The target is Activator of Hsp90 ATPase homologue 1/2-like C-terminal domain-containing protein.

Target sequence: MKADLRFDFLVDMQKSSLTVRREFAAKRQLVWDCHTKRELLDQWFAPKPLTTKTKHMEFKEGGYWHYAMITPDGESFWSRLDYQKINPIDGYAALDAFSDEAGAVNPDMPRARWDVTFTDAKERTLVTTVVLYNSPEDVQKVIDMGMKDGMTSTMERLDELLLALAGRDALA

Starting minibinder sequence: MSRKVKRKLYIKDGKSYIVELDDDMTFAEIKKEMRRVLKENGVPESLFNSPLFYKSLPGAYASLQSRRRRR

Backbone model:
């Protein structure tokens, strides 16, 4: 099929940041919903073979998303996003963190700032994600841990979900 | 024939370890090999469940799957 979807993964060590630009074959409202509704996030957010389970989600400024990624053998590790700015359908900013099951931020681990924006590209949506870390060393660690390939896996899961949702809408 | 891939494994104490993985390893095999390397290097078992260890597993798996697809 014609899936030449844009994917850029750009590192800026001077700013201690990563920029990911990824095109999705869906209109902006649907792509936005997939990033902002727990029942949709649970279907794509974890890279294979992990799954996602939301424990709490309040999508508003000052709210947070608290979730686990679950391994195939049933182990859970917890994270949260604390939403700082929300421009509906245009973008949001959040602080990520490792957490425990109760939702307490892990003080021994760094947090990164995520700025996610959604722009129209005709019948497609371009999602631009800028992740700001505390240091260039933190950027190098996430690259070494396979962040690019991990994000590729999750974004392909989102492609699959978007295709399934489009088919569901056509039948409705 | 599988190919070997070297990766850095980070843990809480700020050190990293080189882990050599075959590109056809399953998720469970990668987890086991990473823990074997930590144990071989005298890392306390209390650090085997660090968040950095668990963050490294899906990235490593995705990287090996990507290399297999290119073959």
């Amino acid at each position: 099929m014609k899936a030449d979807l844009r994917f850029d993964f750009l590192v800026d060590m001077q700013k201690s940041s990563l920029t990911v630009r990824r095109e999705f074959a869906a209109k902006r409202q649907l792509v936005w919903d997939c990033h902002t509704k727990r029942e949709l996030l649970d279907q794509w957010f974890a890279p294979k073979p992990l799954t996602t389970k939301t424990k709490h989600m309040e999508f508003k400024e000052g709210g947070y998303w608290h979730y686990a990624m679950i391994t195939p053998d049933g182990e859970s590790f917890w994270s949260r996003l604390d939403y700082q700015k929300i421009n509906p359908i245009d973008g949001y900013a959040a602080l990520d963190a490792f957490s425990d099951e109760a939702g307490a931020v892990n003080p021994d681990m760094p947090r990164a700032r995520w700025d996610v924006t959604f722009t129209d590209a005709k019948e497609r949506t371009l999602v631009t994600t800028v992740v700001l870390y505390n240091s260039p060393e933190d950027v190098q660690k996430v690259i070494d841990m396979g962040m690019k390939d991990g994000m590729t896996s999750t974004m392909e899961r989102l492609d699959e979900l978007l295709l399934a949702l489009a088919g569901r809408d056509a039948l409705a | 024939m599988s190919r070997k891939v070297k990766r850095k494994l980070y843990i809480k104490d700020g050190k990293s370890y080189i882990v050599e993985l075959d590109d056809d390893m399953t998720f469970a095999e990668i987890k086991k090999e990473m823990r074997r390397v930590l144990k071989e290097n005298g890392v306390p078992e209390s650090l085997f469940n660090s968040p950095l260890f668990y963050k490294s597993l899906p990235g490593a798996y995705a990287s090996l799957q990507s290399r297999r697809r290119r073959r």

All structures and binding outcomes described here were computed, and none was measured.

The first round combined F48G+Y54K+Q65E. Tyr54, in the binder's second helix, lay against target Glu75 and Phe77 and hydrogen-bonded to the glutamate, whereas loop residue Phe48 and helical Gln65 had no consistent target partners. The predicted effect was a far looser hold on the target. The variant could not be placed reliably. Losing an interface ring or making the loop more flexible may have contributed, but the swaps were not separated here.

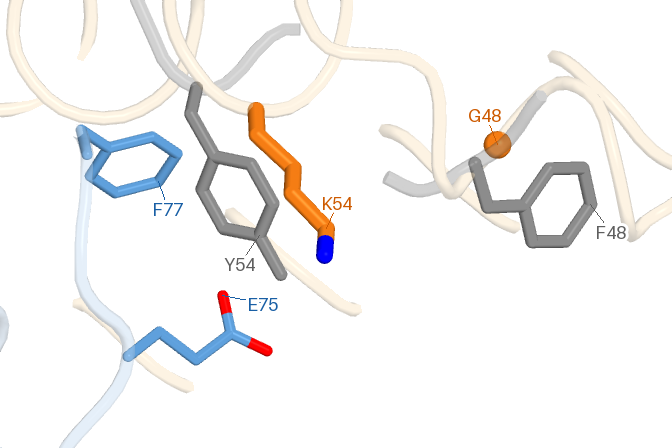
Y54K and F48G near target Glu75 and Phe77, with old side chains gray, new ones orange and target residues blue. Dashes in these pictures mark polar contacts in a single prediction; the discussion ignores those that don't recur across predictions.

The next swap, S46E, altered a binder loop serine that made no lasting contact with the target. Predicted affinity stood above that of the starting design, and the variant became the parent sequence. Glu46 found no partner either, although binder Lys12 gained a salt bridge to target Asp108. Any benefit was presumably indirect.

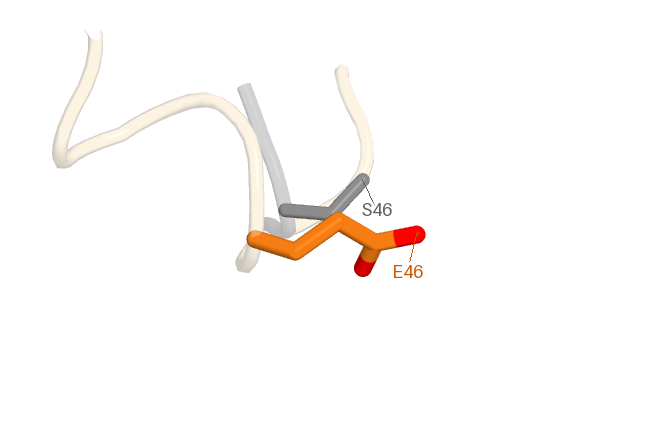
S46E, with no target residue near enough to be drawn.

Round three introduced K12T+A60S+Y61M. Binder Lys12 reached target Asp108 from a loop, while in the second helix Ala60 grazed target Met145 and Tyr61 rested on Lys48 and Pro49. The result was modelled as a far looser binder than the parent sequence. No dependable complex emerged. Aromatic rings sit well against proline, making the loss of Tyr61 a plausible but unproven cause.

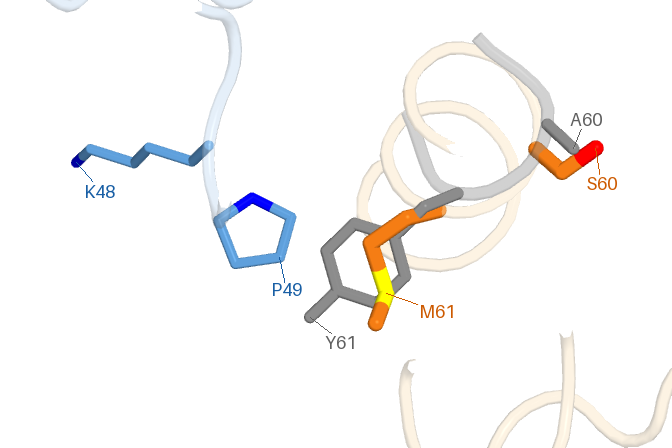
Y61M and A60S, shown with target Lys48 and Pro49.

G59A added a methyl group in the binder's second helix, where glycine had brushed target Met145, Gly146 and Asp149. Carrying it, the binder was predicted to be weaker than the parent sequence. Ala59 pressed against Gly146. Elsewhere some contacts formed and others lapsed, including binder Arg7's hydrogen bond to the target Asp144 backbone. The helix may pass too close here to accept extra bulk without shifting.

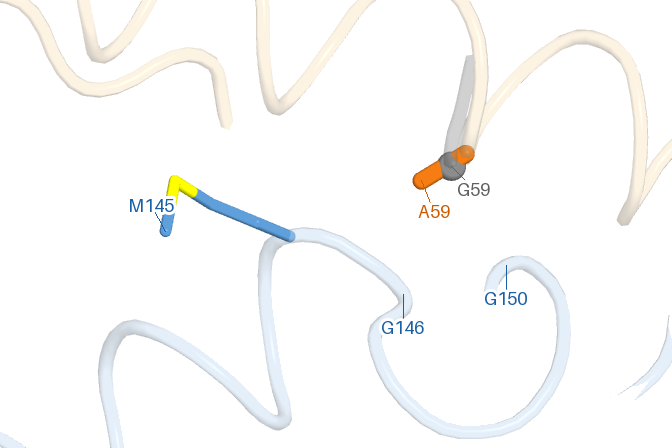
G59A beside target Met145, Gly146 and Gly150.

P58A changed the neighbouring binder proline, which nestled against target Pro47 and Leu50. In this variant, computed recognition of the target was better, and the swap joined S46E in the parent sequence. Ala58 only skimmed those residues, but binder Lys12, Pro51 and Tyr54 gained contacts with target Met109, Phe77 and Thr71, respectively. Alanine supplies the backbone hydrogen-bond donor that proline lacks, so the helix may have settled more favourably.

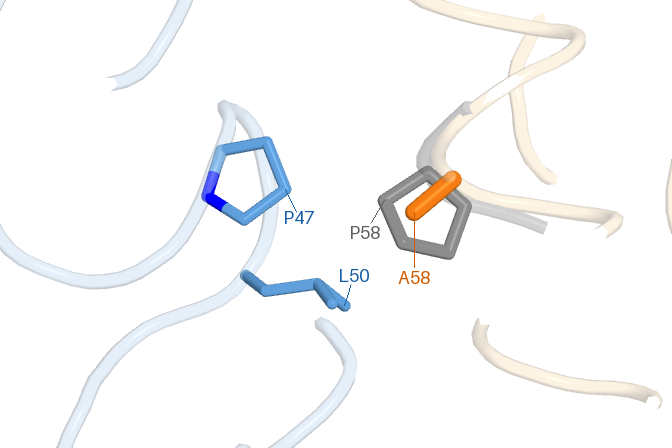
P58A beside target Pro47 and Leu50.

Round six brought F27Q+Y61R+S63N. Phe27, in the binder's first helix, covered target Pro49, Leu50, Thr71 and Pro72. In the second helix, Tyr61 met target Lys48 and Pro49, and Ser63 hydrogen-bonded to Asp149. The modelled hold became far looser, and no trustworthy arrangement was found. Two rings had given way to polar side chains over a largely nonpolar patch, which could explain the loss, although no single swap could be blamed.

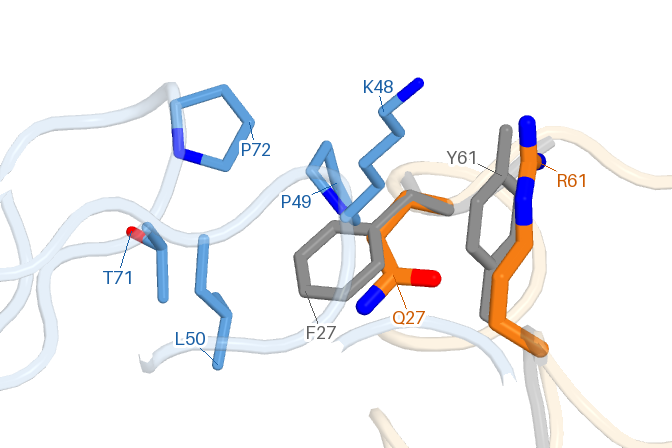
F27Q and Y61R laid onto the earlier design's pose, with target Lys48, Pro49, Leu50, Thr71 and Pro72.

K55Y replaced a lysine in the binder's second helix that lay along target Phe77 and Phe98. Expected affinity fell below that of the parent sequence. Tyr55 kept both partners and added target Met69, but binder Arg35 lost a salt bridge to Glu75, and binder Lys12 left Met109. Accommodating the rigid ring apparently cost more elsewhere than it gained locally.

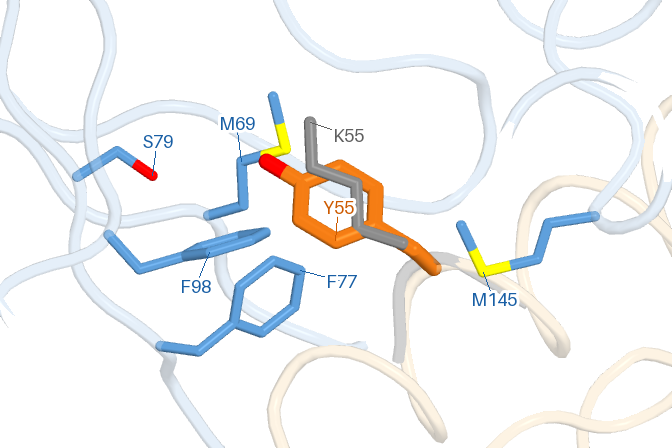
K55Y among target Met69, Phe77, Ser79, Phe98 and Met145.

Round eight took K12T alone, removing the binder loop lysine that paired with target Asp108 and touched Met109. The resulting binder was computed to be about as tight as the parent sequence, which was retained. Thr12 had no persistent partner. The salt bridge therefore seemed to be worth little, as is common for ion pairs exposed to water, and this swap alone was unlikely to explain round three.

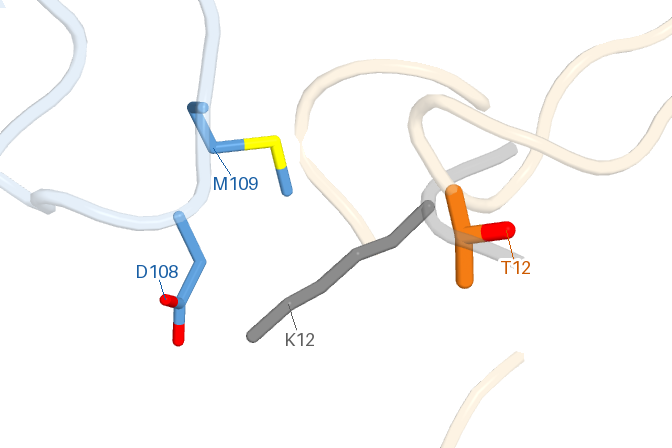
K12T near target Asp108 and Met109.

Y54K then returned by itself. Binder Tyr54 now contacted target Thr71, Glu75 and Phe77 and still hydrogen-bonded to Glu75. With lysine there, the binder was predicted to be weaker than the parent sequence. Lys54 stayed against Glu75 and Phe77 and bonded to the backbone of target Ser76, but gave up Thr71 and the Glu75 hydrogen bond. Binder Arg35 also lost its salt bridge. A flexible, charged chain probably covered this target strand less well than a flat ring.

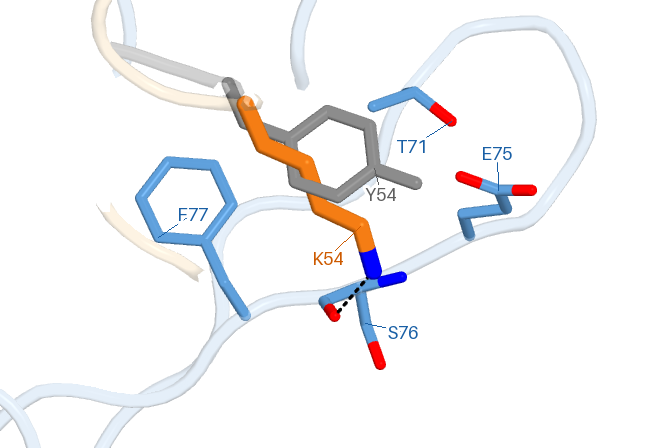
Y54K with target Thr71, Glu75, Ser76 and Phe77.

The tenth round combined F27M+P51R+Y61Q. Pro51, in the binder's second helix, sat against target Phe77, Phe98 and Met109, while binder Phe27 and Tyr61 shared the patch around target Pro49. The predicted effect was a much looser grip, with no credible binding position. Placing a long, charged arginine among hydrophobic residues while removing both rings probably spoiled the fit, though each swap's share was unknown.

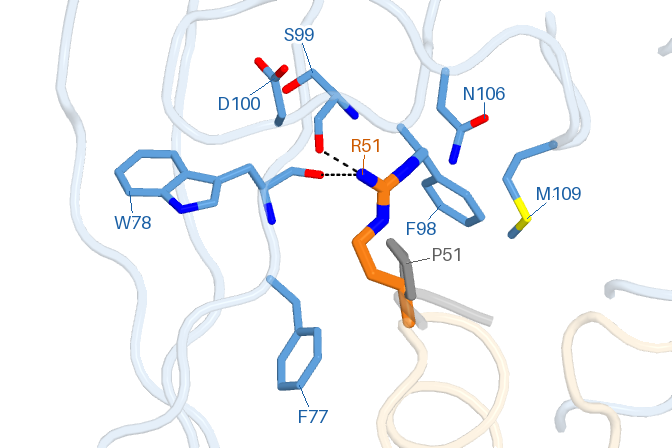
P51R among target Phe77, Trp78, Phe98, Ser99, Asp100, Asn106 and Met109.

Y10D changed a binder loop tyrosine that lay across Lys141, Asp144 and Met145 of a target helix and hydrogen-bonded to Asp144. Computed affinity stood far below that of the parent sequence. Asp10 rested only on Lys141 and brought its negative charge close to Asp144. The likely penalty was twofold: a broad contact surface disappeared, and repulsion replaced a hydrogen bond.

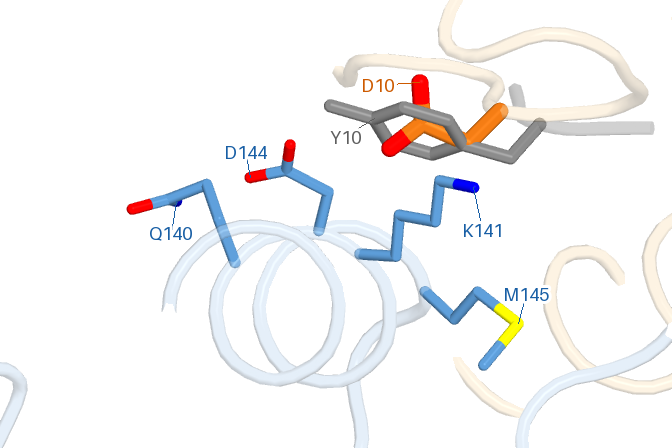
Y10D facing target Gln140, Lys141, Asp144 and Met145.

Y10E+S56I+R69N altered the same tyrosine and two residues of the binder's second helix: Ser56, in glancing contact with target Met145, and Arg69, salt-bridged to target Glu156. This gave a far looser predicted binder than the parent sequence. Its placement was too uncertain for contacts to be read. An acid at position 10 may again have repelled Asp144, but the other swaps could also have mattered.

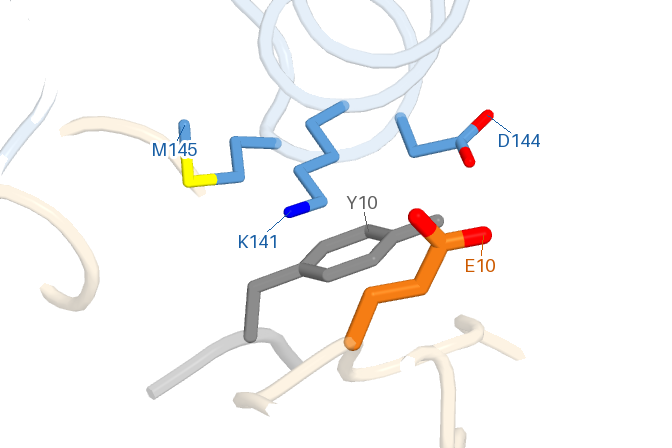
Y10E laid onto the earlier design's pose, with target Lys141, Asp144 and Met145.

F27V shortened the binder's first-helix side chain that spanned target Pro49, Leu50, Thr71 and Pro72. In this variant, modelled recognition was far poorer. Val27 reached only Pro49, while binder Arg35 and Lys55 parted from target Glu75 and Phe77, respectively. Hydrophobicity alone seemed insufficient, since bridging these two stretches of the target probably required the ring's reach.

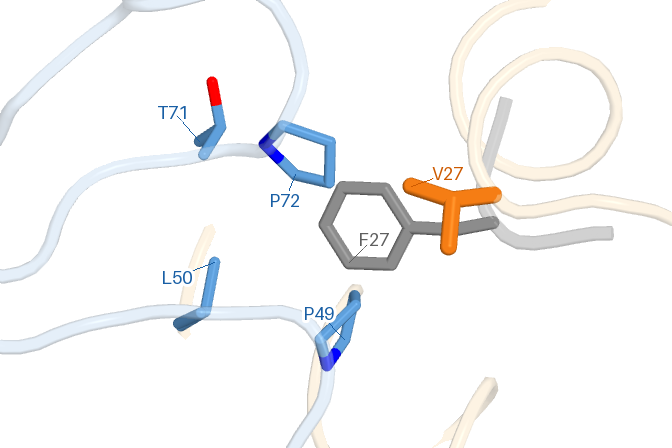
F27V opposite target Pro49, Leu50, Thr71 and Pro72.

L52A trimmed a leucine of the binder's second helix that was tucked among target Phe98, Met109 and Met145. Carrying alanine, the binder was expected to be far weaker than the parent sequence. Ala52 scarcely reached Met145, and binder Lys12 lost touch with Met109. The smaller side chain presumably left this hydrophobic site unfilled.

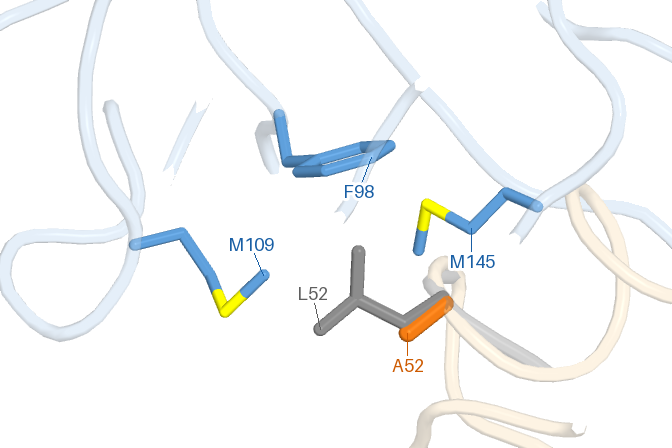
L52A among target Phe98, Met109 and Met145.

Round fifteen introduced L9F+N49S+Y54F. Leu9, in the binder's first strand, had no regular target partner, loop residue Asn49 lightly met target Glu75, and Tyr54 contacted Thr71, Glu75 and Phe77. Predicted recognition was better than in the parent sequence, and all three swaps were kept. Phe54 preserved the ring contacts without the hydrogen bond to Glu75, which now accepted one from Ser49. Phe9 did not engage the target, and binder Asp13 gained a salt bridge to target Lys141. Serine may have taken over the tyrosine hydroxyl's role, but the gain could be credited only to the combination.

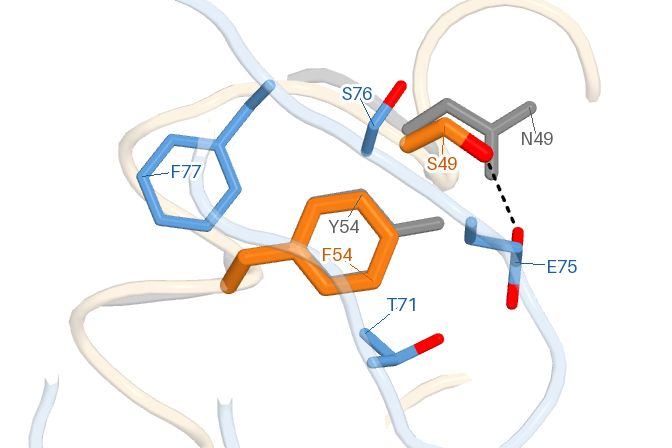
Y54F and N49S with target Thr71, Glu75, Ser76 and Phe77.

The best design overall carried L9F+S46E+N49S+Y54F+P58A. Its interface was modelled with confidence, and its predicted binding was far better than that of the starting design.

Final sequence: MSRKVKRKFYIKDGKSYIVELDDDMTFAEIKKEMRRVLKENGVPEELFSSPLFFKSLAGAYASLQSRRRRR

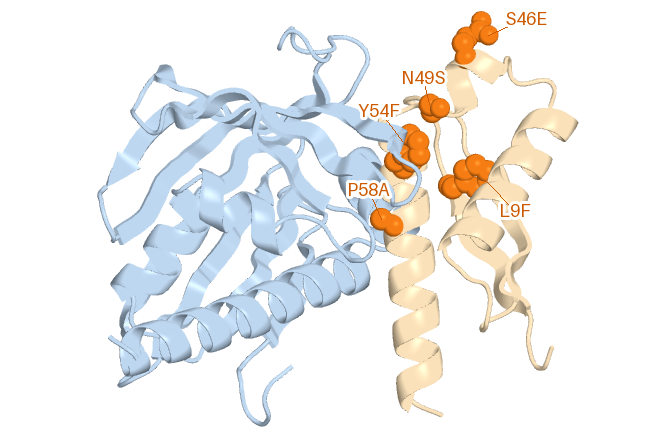
The whole final complex, with the target pale blue, the binder pale orange and side chains that differ from the start as orange spheres.

The predictions favoured a binder anchored by three large side chains: Phe27 spanning target Pro49, Leu50, Thr71 and Pro72; Leu52 filling the space among target Phe98, Met109 and Met145; and Tyr10 lying along the target helix and hydrogen-bonding to Asp144. They also favoured an aromatic ring at binder position 54, lysine over tyrosine at 55, alanine over proline at 58 and glycine over alanine at 59. Binder Pro51 and Tyr61 seemed worth keeping, although they were changed only alongside other residues.

Around these anchors, the favoured model met the target's acids with basic or hydroxyl side chains: binder Lys31, Arg35 and Ser49 at Glu75, Ser63 at Asp149, and Arg69 at Glu156. Their individual worth was not isolated, and the salt bridge from binder Lys12 appeared dispensable. Above all, the predictions argued against shrinking the hydrophobic anchors or placing an acid at position 10, beside target Asp144.